# Design review: a minibinder against a Planctomycetota transcriptional repressor

The surface covered by the binder was mainly one exposed helix of a Planctomycetota transcriptional repressor, together with the neighboring strands. Along that helix, small alanines lay between a tyrosine and an arginine on one side and a leucine flanked by glutamates on the other.

Target sequence: MSRSTQQRAAIRACLEAAPGPLLPEEVLAIAQRECATLGQATVYRTLAALELEGDVARVVAADGRARFERTQGHHHHFACRSCDRVFDVEGCRSSAAALTRGLPEGFVLEGHDVWLQGLCAGCAG

Starting binder, 82 residues: QKSKRKKFREKLLRFLKELDEYEEFEKELDKAFERFFEIYFKGGAKRRGGHGFGFENESEMWEAFEEIEKIFEKYKKKKKKQ

Predicted complex (target, then binder):
Amino acid sequence: MSRSTQQRAAIRACLEAAPGPLLPEEVLAIAQRECATLGQATVYRTLAALELEGDVARVVAADGRARFERTQGHHHHFACRSCDRVFDVEGCRSSAAALTRGLPEGFVLEGHDVWLQGLCAGCAG
Amino acid sequence: QKSKRKKFREKLLRFLKELDEYEEFEKELDKAFERFFEIYFKGGAKRRGGHGFGFENESEMWEAFEEIEKIFEKYKKKKKKQ
């Protein structure tokens, strides 16, 4: 297996195992455990390539920093105000009909996002 | 423009996939990509109602990408002569 293939696999595995979207520096710290020679430049390049290929999605929290996660179905996010980590919130409980009822007449709903804020379990205690 | 952004995305992806072949320019390419990624990963500095974002400093990004293009062209010419 080539070095490039091993590095790409380590980054993919990191994103798949994470409880939420990760900053590039977080990806580096985690993926280096599996691939010690991995550098920040390689992480940036690999994340950009995976995003352009559609395998990875960009998530930008209120702090303005781009985080990355495996492309997956519609879901929401929780931001911890203490540790700044972002977590996945499984499932979408919002109905299109309920969301549409709040729109002015003639508007067409094409999507939505929900951001929850608070303290994660590690920071709440 | 859609056509310019589509060509940009295709060319960027091609360069990213070809990077391993350009070891001789590794230092120069790393430097140019570092500047480009500082702009590219600033996505969402200005929210636009959800996960869809435009690049706030689009002209600056185009300039940084042109530098990358020049380095790749320089290496391709050198490789052809070898």

Binder helix 1 lay against target R45, A48, A49, L52 and E53, while helix 2 covered target Y44 and R45 and reached R58 and F68 in the strands. Every structure and binding effect described here came from a prediction model, so each is a plausible estimate and none was measured.

Each step mutated the running best, which at first was the starting design. Residues belong to the binder unless marked as the target's.

## 1. L19->Q/K42->R

L19 in helix 1 rested against target R45, and K42 in helix 2 grazed target G64. The predicted affinity showed no real departure from the running best, and the pair was not kept. Q19 preserved the packing and added a hydrogen bond to target R45, while R42 had no lasting partner. An exposed hydrogen bond competes with water, which may explain why it added little.

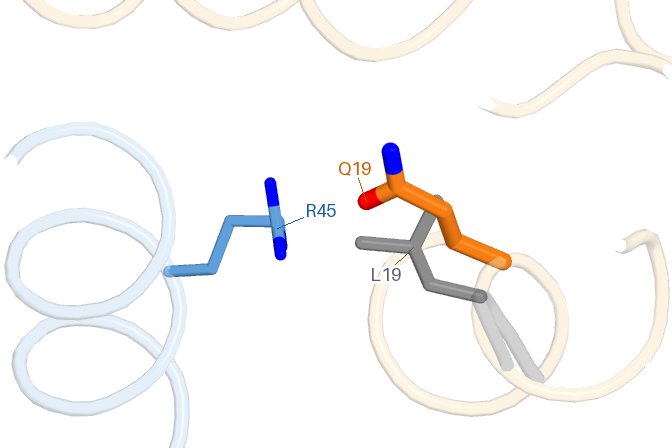
L19->Q beside target R45, with the old side chain in gray, the new one in orange and target residues in blue. Only one of the repeated predictions is pictured each time, with dashes for its possible hydrogen bonds; some don't hold up in repeat predictions, and the text doesn't count them.

## 2. L12->F/K17->A/F37->M/R47->K

In helix 1, L12 touched target L52 and K17 formed a salt bridge with target E53. In helix 2, F37 covered target Y44, R45 and A48, and R47 brushed target V60 and W115. What these mutations did to modelled binding was weaken it. The variant could not be placed with confidence. The removed salt bridge and the two reshaped hydrophobic side chains were all plausible causes.

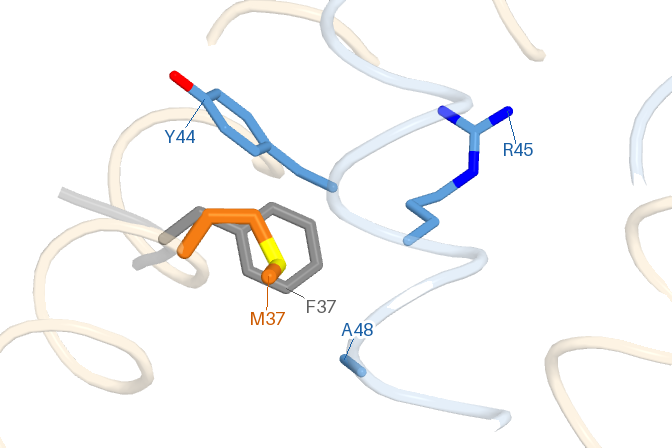
F37->M with target Y44, R45 and A48.

## 3. L19->K/Y40->R/F41->A/F53->I

L19 leaned on target R45, and loop residue F53 had no stable contact. In helix 2, Y40 made a hydrogen bond to target E51 and a backbone hydrogen bond to target R58, while F41 sat against target Y44, L47 and F68. Computed against the running best, the outcome was negative for binding. No reliable complex emerged. Alanine probably left the space of the F41 ring unfilled, although any of the other mutations could have contributed.

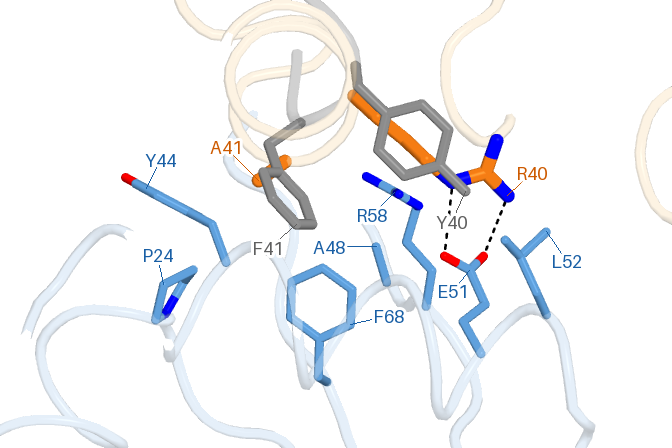
Y40->R/F41->A among target Y44, E51, R58 and F68.

## 4. Y40->R/G44->V

Both positions were in helix 2, where Y40 bonded to target E51 and R58 and G44 lightly met target V60. The variant's expected affinity was lower than that of the running best, and its position on the target was uncertain. Arginine may have been repelled by target R58, or valine may have crowded a spot where glycine fitted.

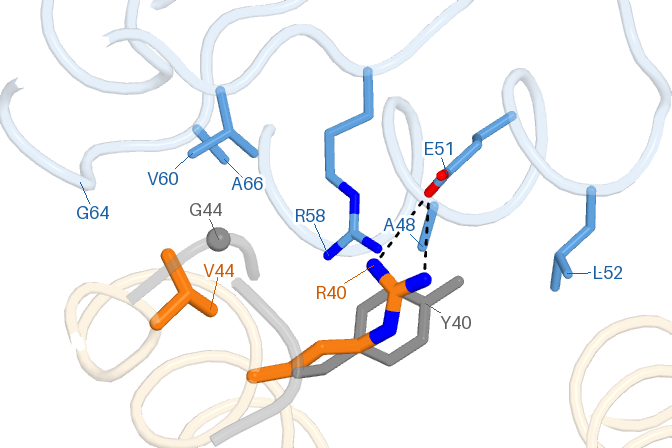
Y40->R/G44->V near target E51, R58 and V60.

## 5. L16->I/F41->G

L16 in helix 1 lay over target R45, A48 and A49, and F41 met target Y44, L47 and F68. The affinity prediction was a decline from the running best, with no dependable binding mode. Glycine removes the whole side chain and tends to destabilize helices, which made it the likelier cause, but the isoleucine was not tested alone.

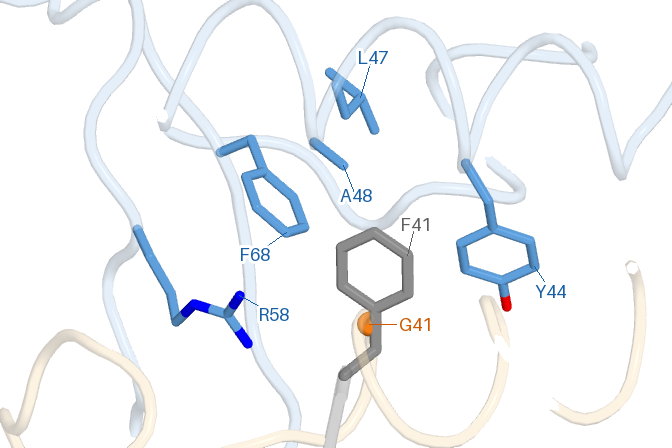
F41->G facing target Y44, L47 and F68.

## 6. L13->D/D20->N/F37->M/F55->Y

In helix 1, L13 contacted target A49, L52 and E53, and D20 hydrogen-bonded to target S4. F37 covered target Y44, R45 and A48, and loop residue F55 skimmed target R58. The predicted effect was to weaken binding. The model settled on no clear arrangement. One likely problem was aspartate at position 13, which would bring a negative charge onto a largely nonpolar patch beside target E53.

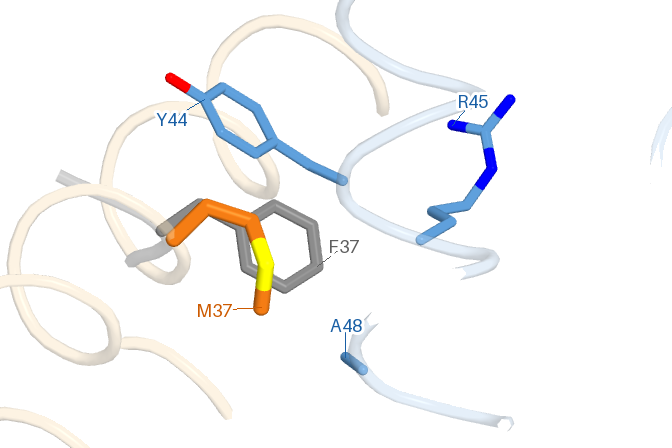
F37->M against target Y44, R45 and A48.

## 7. R9->V/R47->H

R9 in helix 1 lay along target L52, and R47 made glancing contact with target V60 and W115. Set against the running best, the computed result was unfavorable for binding. The pose was too uncertain for contacts to explain the loss or to show which arginine had mattered.

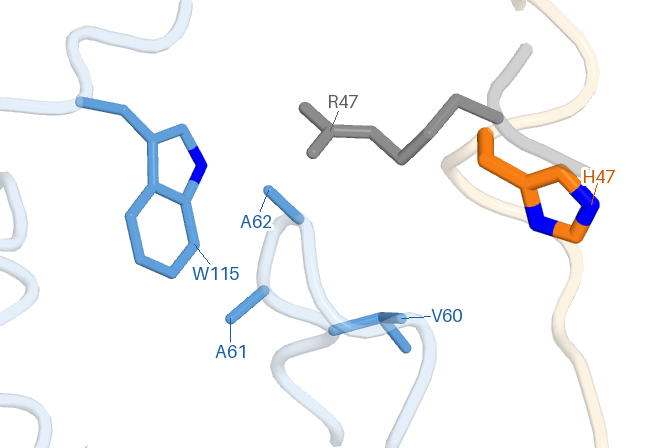
R47->H overlaid near target V60, A61, A62 and W115.

## 8. R9->L/K42->A/A45->H/F53->Y

R9 touched target L52 and K42 just reached target G64. Neither A45 in helix 2 nor F53 in the loop held a contact. This variant had lower predicted affinity than the running best, and no trustworthy pose. As in step 7, a set containing a hydrophobic residue at position 9 fared worse despite the nearby target leucine, though the cause remained unresolved.

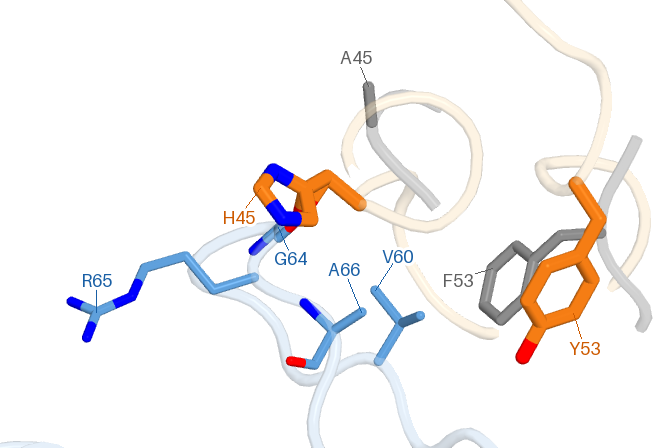
A45->H/F53->Y with target V60, G64, R65 and A66.

## 9. F37->V/K42->L

F37 spanned target Y44, R45 and A48, whereas K42 had only a marginal contact with target G64. Modelled affinity fell below the running best, and the binder was not docked convincingly. Valine is short, branches close to the backbone and favors helices less, so it may have covered this patch poorly.

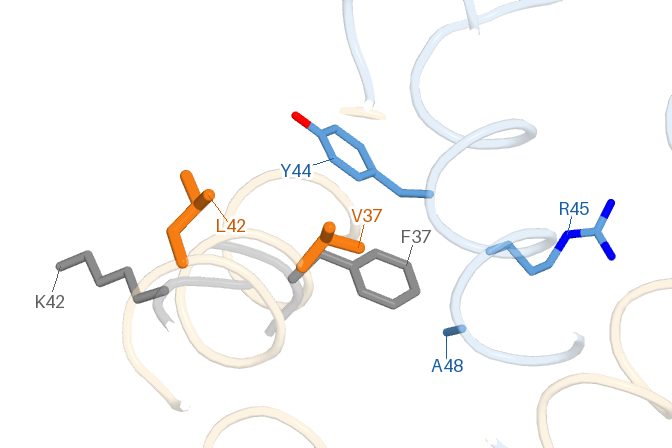
F37->V/K42->L with target Y44, R45 and A48.

## 10. A45->P/R48->K

A45 sat late in helix 2 and R48 in the following loop, and neither engaged the target consistently. What the pair did to predicted binding was strengthen it, and the variant became the running best. P45 only grazed target R58 and K48 found no regular partner, so the contacts did not explain the gain. Proline may have altered how the helix ended near the target strands.

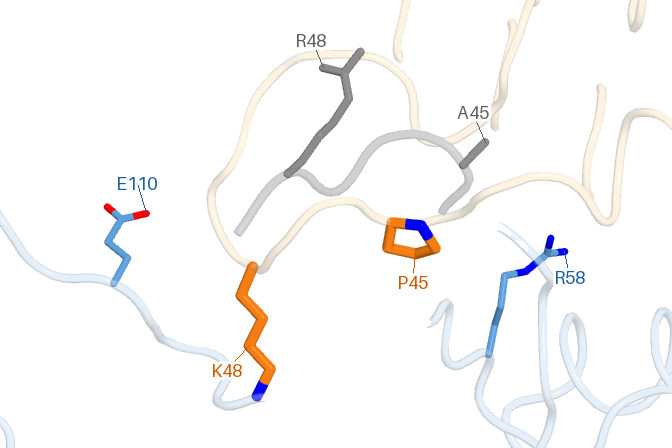
A45->P/R48->K overlaid near target R58 and E110.

## 11. H51->Y/I68->V

H51 in the loop and I68 in helix 3 both lacked persistent target contacts. Computed against the running best, the outcome was strongly positive for binding, and both mutations were carried forward.

Neither new residue held the target directly. Elsewhere, E26 gained salt bridges to target R3 and R45, D30 came against target A41, and L19 left target R45. The benefit was presumably indirect, perhaps through a change in how the binder's helices sat together, and could not be assigned to either mutation.

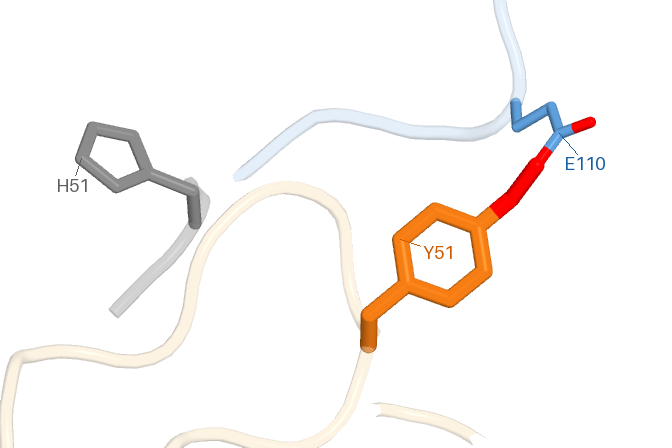
H51->Y overlaid with target E110 in view.

## 12. S3->T/R9->D/E34->I/F37->L

S3 in helix 1 and E34 in helix 2 had no stable partners. R9 touched target L52, and F37 by now rested on target Y44 and R45. The variant's predicted affinity was higher, and it replaced the running best.

The binder shifted on the target. I34 settled against target Q40, A41 and Y44, and L37 covered target Y44, R45 and A48. D9 still met target L52, while T3 stayed uninvolved. F25 gained contact with target R45, and E38 both leaned on and hydrogen-bonded to target Y44. In exchange, the E26 salt bridges and a contact between Y40 and target A48 disappeared. Broader nonpolar coverage around target Y44 probably outweighed those losses, although no mutation was isolated.

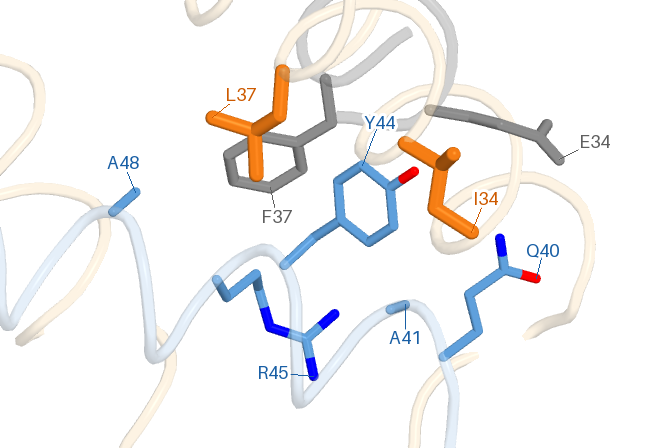
E34->I/F37->L along target Q40, A41, Y44, R45 and A48.

## 13. F25->L/S59->K

Loop residue F25 lay against target R45, and S59 in helix 3 made no regular contact. Expected affinity stayed about level with the running best, which was retained. L25 scarcely reached target R45 and K59 gained no partner, suggesting that the ring's contact at position 25 was dispensable.

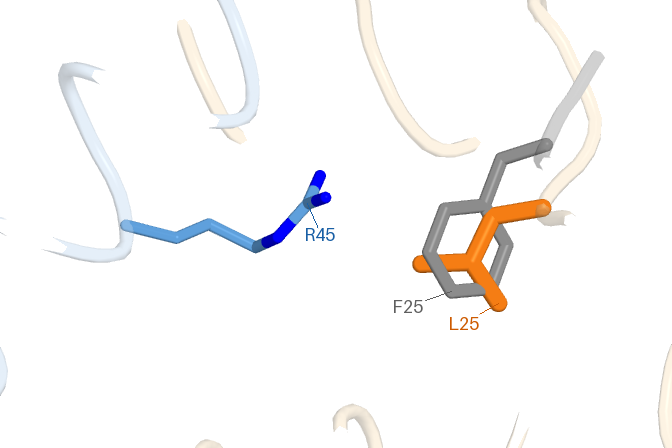
F25->L beside target R45.

## 14. L16->V/L37->N/F41->V/K42->R

L16 covered target R45, A48 and A49, and L37 covered target Y44, R45 and A48. F41 pressed against target Y44, A48, R58 and F68 and made a backbone hydrogen bond to that arginine, which K42 also brushed. The effect on modelled binding was to weaken it severely, leaving no credible pose. Three side chains around target A48 had become smaller or more polar at once, which probably dismantled the hydrophobic center of the interface.

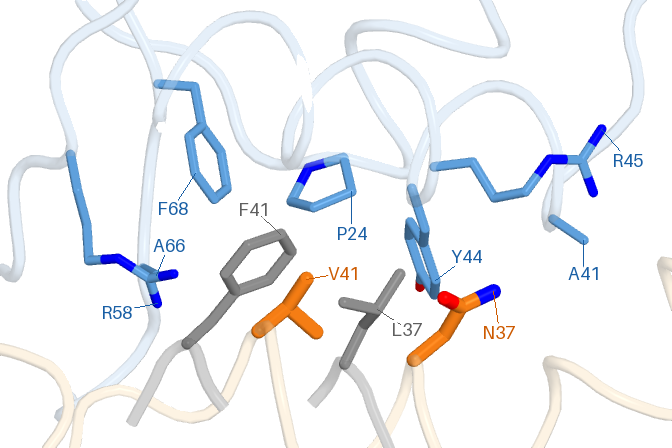
L37->N/F41->V among target Y44, R45, R58 and F68.

## 15. D9->Y/I34->S

D9 contacted target L52, and I34 lay across target Q40, A41 and Y44. Compared with the running best, the computed outcome was sharply negative for binding. Y9 made only faint contact with target L52, as did S34 with target A41. Packing was also lost between L13 and target E53, D30 and target A41, and F33 and target R45. This fitted a need for nonpolar bulk at position 34, but position 9 changed both here and in step 12, so their effects could not be separated.

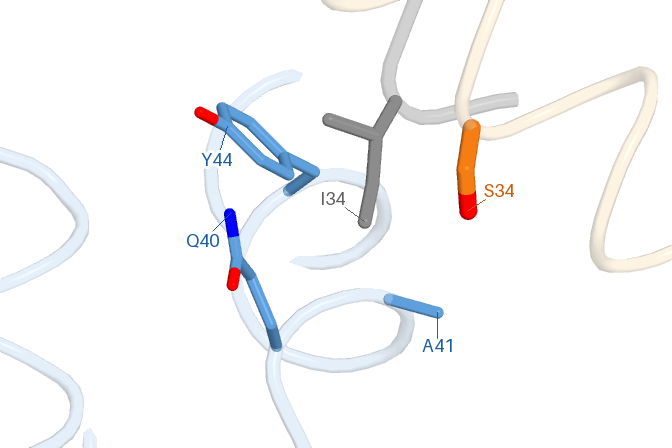
I34->S with target Q40, A41 and Y44.

## 16. K27->D/D30->N

In helix 2, K27 had no lasting contact, while D30 touched target A41 and formed a salt bridge with target R45. The variant's predicted affinity was similar to that of the running best, and it was not adopted. N30 kept the packing and hydrogen-bonded to target R45, and D27 remained unengaged. A neutral polar partner apparently served this arginine about as well as a charged one.

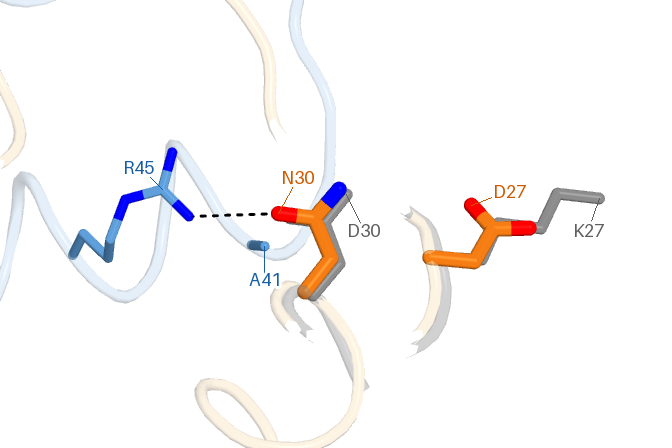
K27->D/D30->N with target A41 and R45.

## 17. F25->M/F33->K/F41->M/K48->E

F25 and helix 2 residue F33 both rested on target R45. F41 contacted target Y44, A48, R58 and F68, while K48 in the loop held nothing. The affinity estimate showed a steep decline from the running best, and the complex could not be modelled reliably. Lysine may have been repelled by target R45, and methionine may have been a poor substitute for the flat F41 ring.

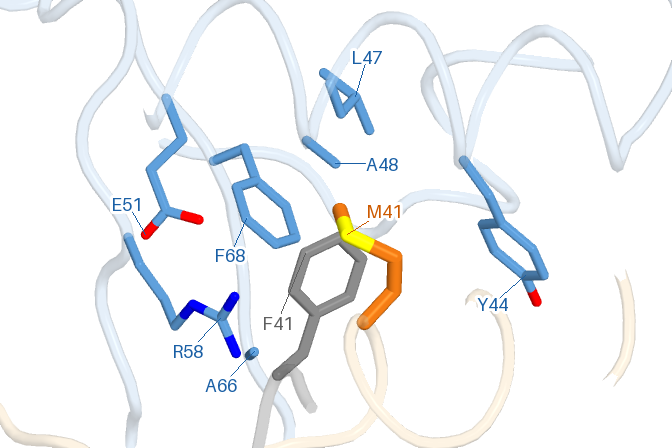
F41->M among target Y44, A48, R58 and F68.

## 18. F25->M/E38->Q

F25 touched target R45, and E38 in helix 2 lay against target Y44 and hydrogen-bonded to it. What the pair did to predicted binding was leave it much as it was, so the running best stood. Q38 preserved both interactions, implying that the charge was unnecessary. M25 only skimmed target R45, and its apparent tolerance pointed to the other mutations as the source of the loss in step 17.

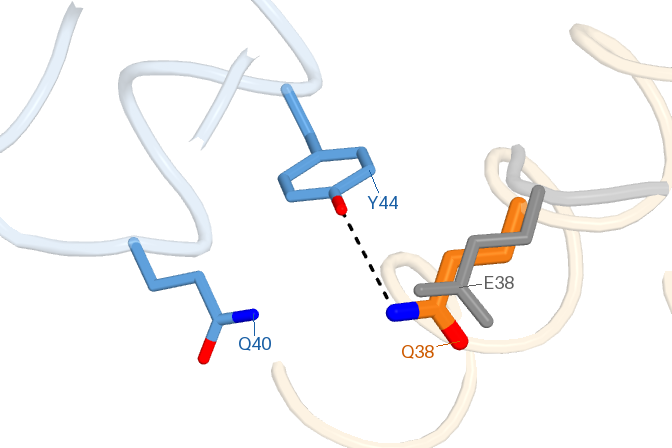
E38->Q beside target Q40 and Y44.

## 19. L13->Y/F41->P

L13 sat on target A49, L52 and E53. F41 linked target Y44 and A48 with R58 and F68 in the strands, and made its backbone hydrogen bond to target R58. Computed against the running best, the result was heavily negative for binding. The binder moved, and Y13 met target L52 and E53, hydrogen-bonding to the latter but losing target A49. P41 retained only a slight touch on target R58. Proline lacks both the aromatic ring and a backbone NH, so it probably disrupted the packing and the helix together.

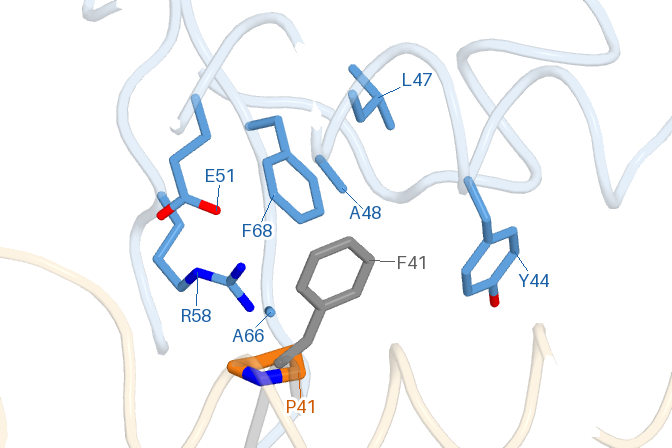
F41->P with target Y44, A48, R58 and F68.

## The best design

The design from step 12 was the best overall. It carried S3->T/R9->D/E34->I/F37->L/A45->P/R48->K/H51->Y/I68->V, had a confidently modelled interface, and was predicted to bind far better than the start.

Final sequence: QKTKRKKFDEKLLRFLKELDEYEEFEKELDKAFIRFLEIYFKGGPKRKGGYGFGFENESEMWEAFEEVEKIFEKYKKKKKKQ

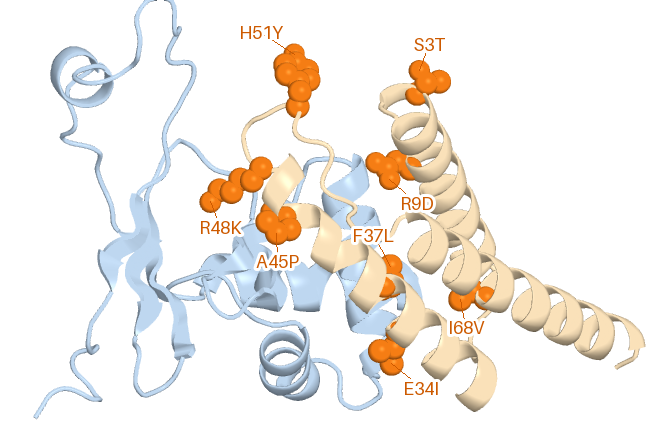
The final complex, with the target in pale blue, the binder in pale orange and side chains that differ from the start as orange spheres.

## What this target wants from a binder

The predictions favored continuous hydrophobic coverage of the target helix. L12, L13 and L16 covered the stretch from target R45 to E53, while F33, I34, L37 and F41 gathered around target Y44, R45 and A48. The best design had isoleucine at position 34, leucine at 37 and a phenylalanine at 41 that reached the strands. Every variant that replaced F41 was predicted to bind worse, although each also carried other mutations.

At the edges, the predictions favored hydrogen-bonding partners without requiring a charge: an acid or an amide served at position 30 for target R45 and at position 38 for target Y44. Y40 and F41 made backbone hydrogen bonds to target R58, and position 25 accepted leucine or methionine. R5 remained close to the like charge of target R58 and was never varied. Residues with little direct contact also deserved attention, since the pairs at 45 and 48 and at 51 and 68 both improved computed binding.

The predictions disfavored sets that put a small or helix-breaking residue at position 41, valine, methionine or asparagine at 37, serine at 34, a charge at 13 or 33, or arginine at 40. Overall, they favored keeping the nonpolar center filled and seeking gains around it.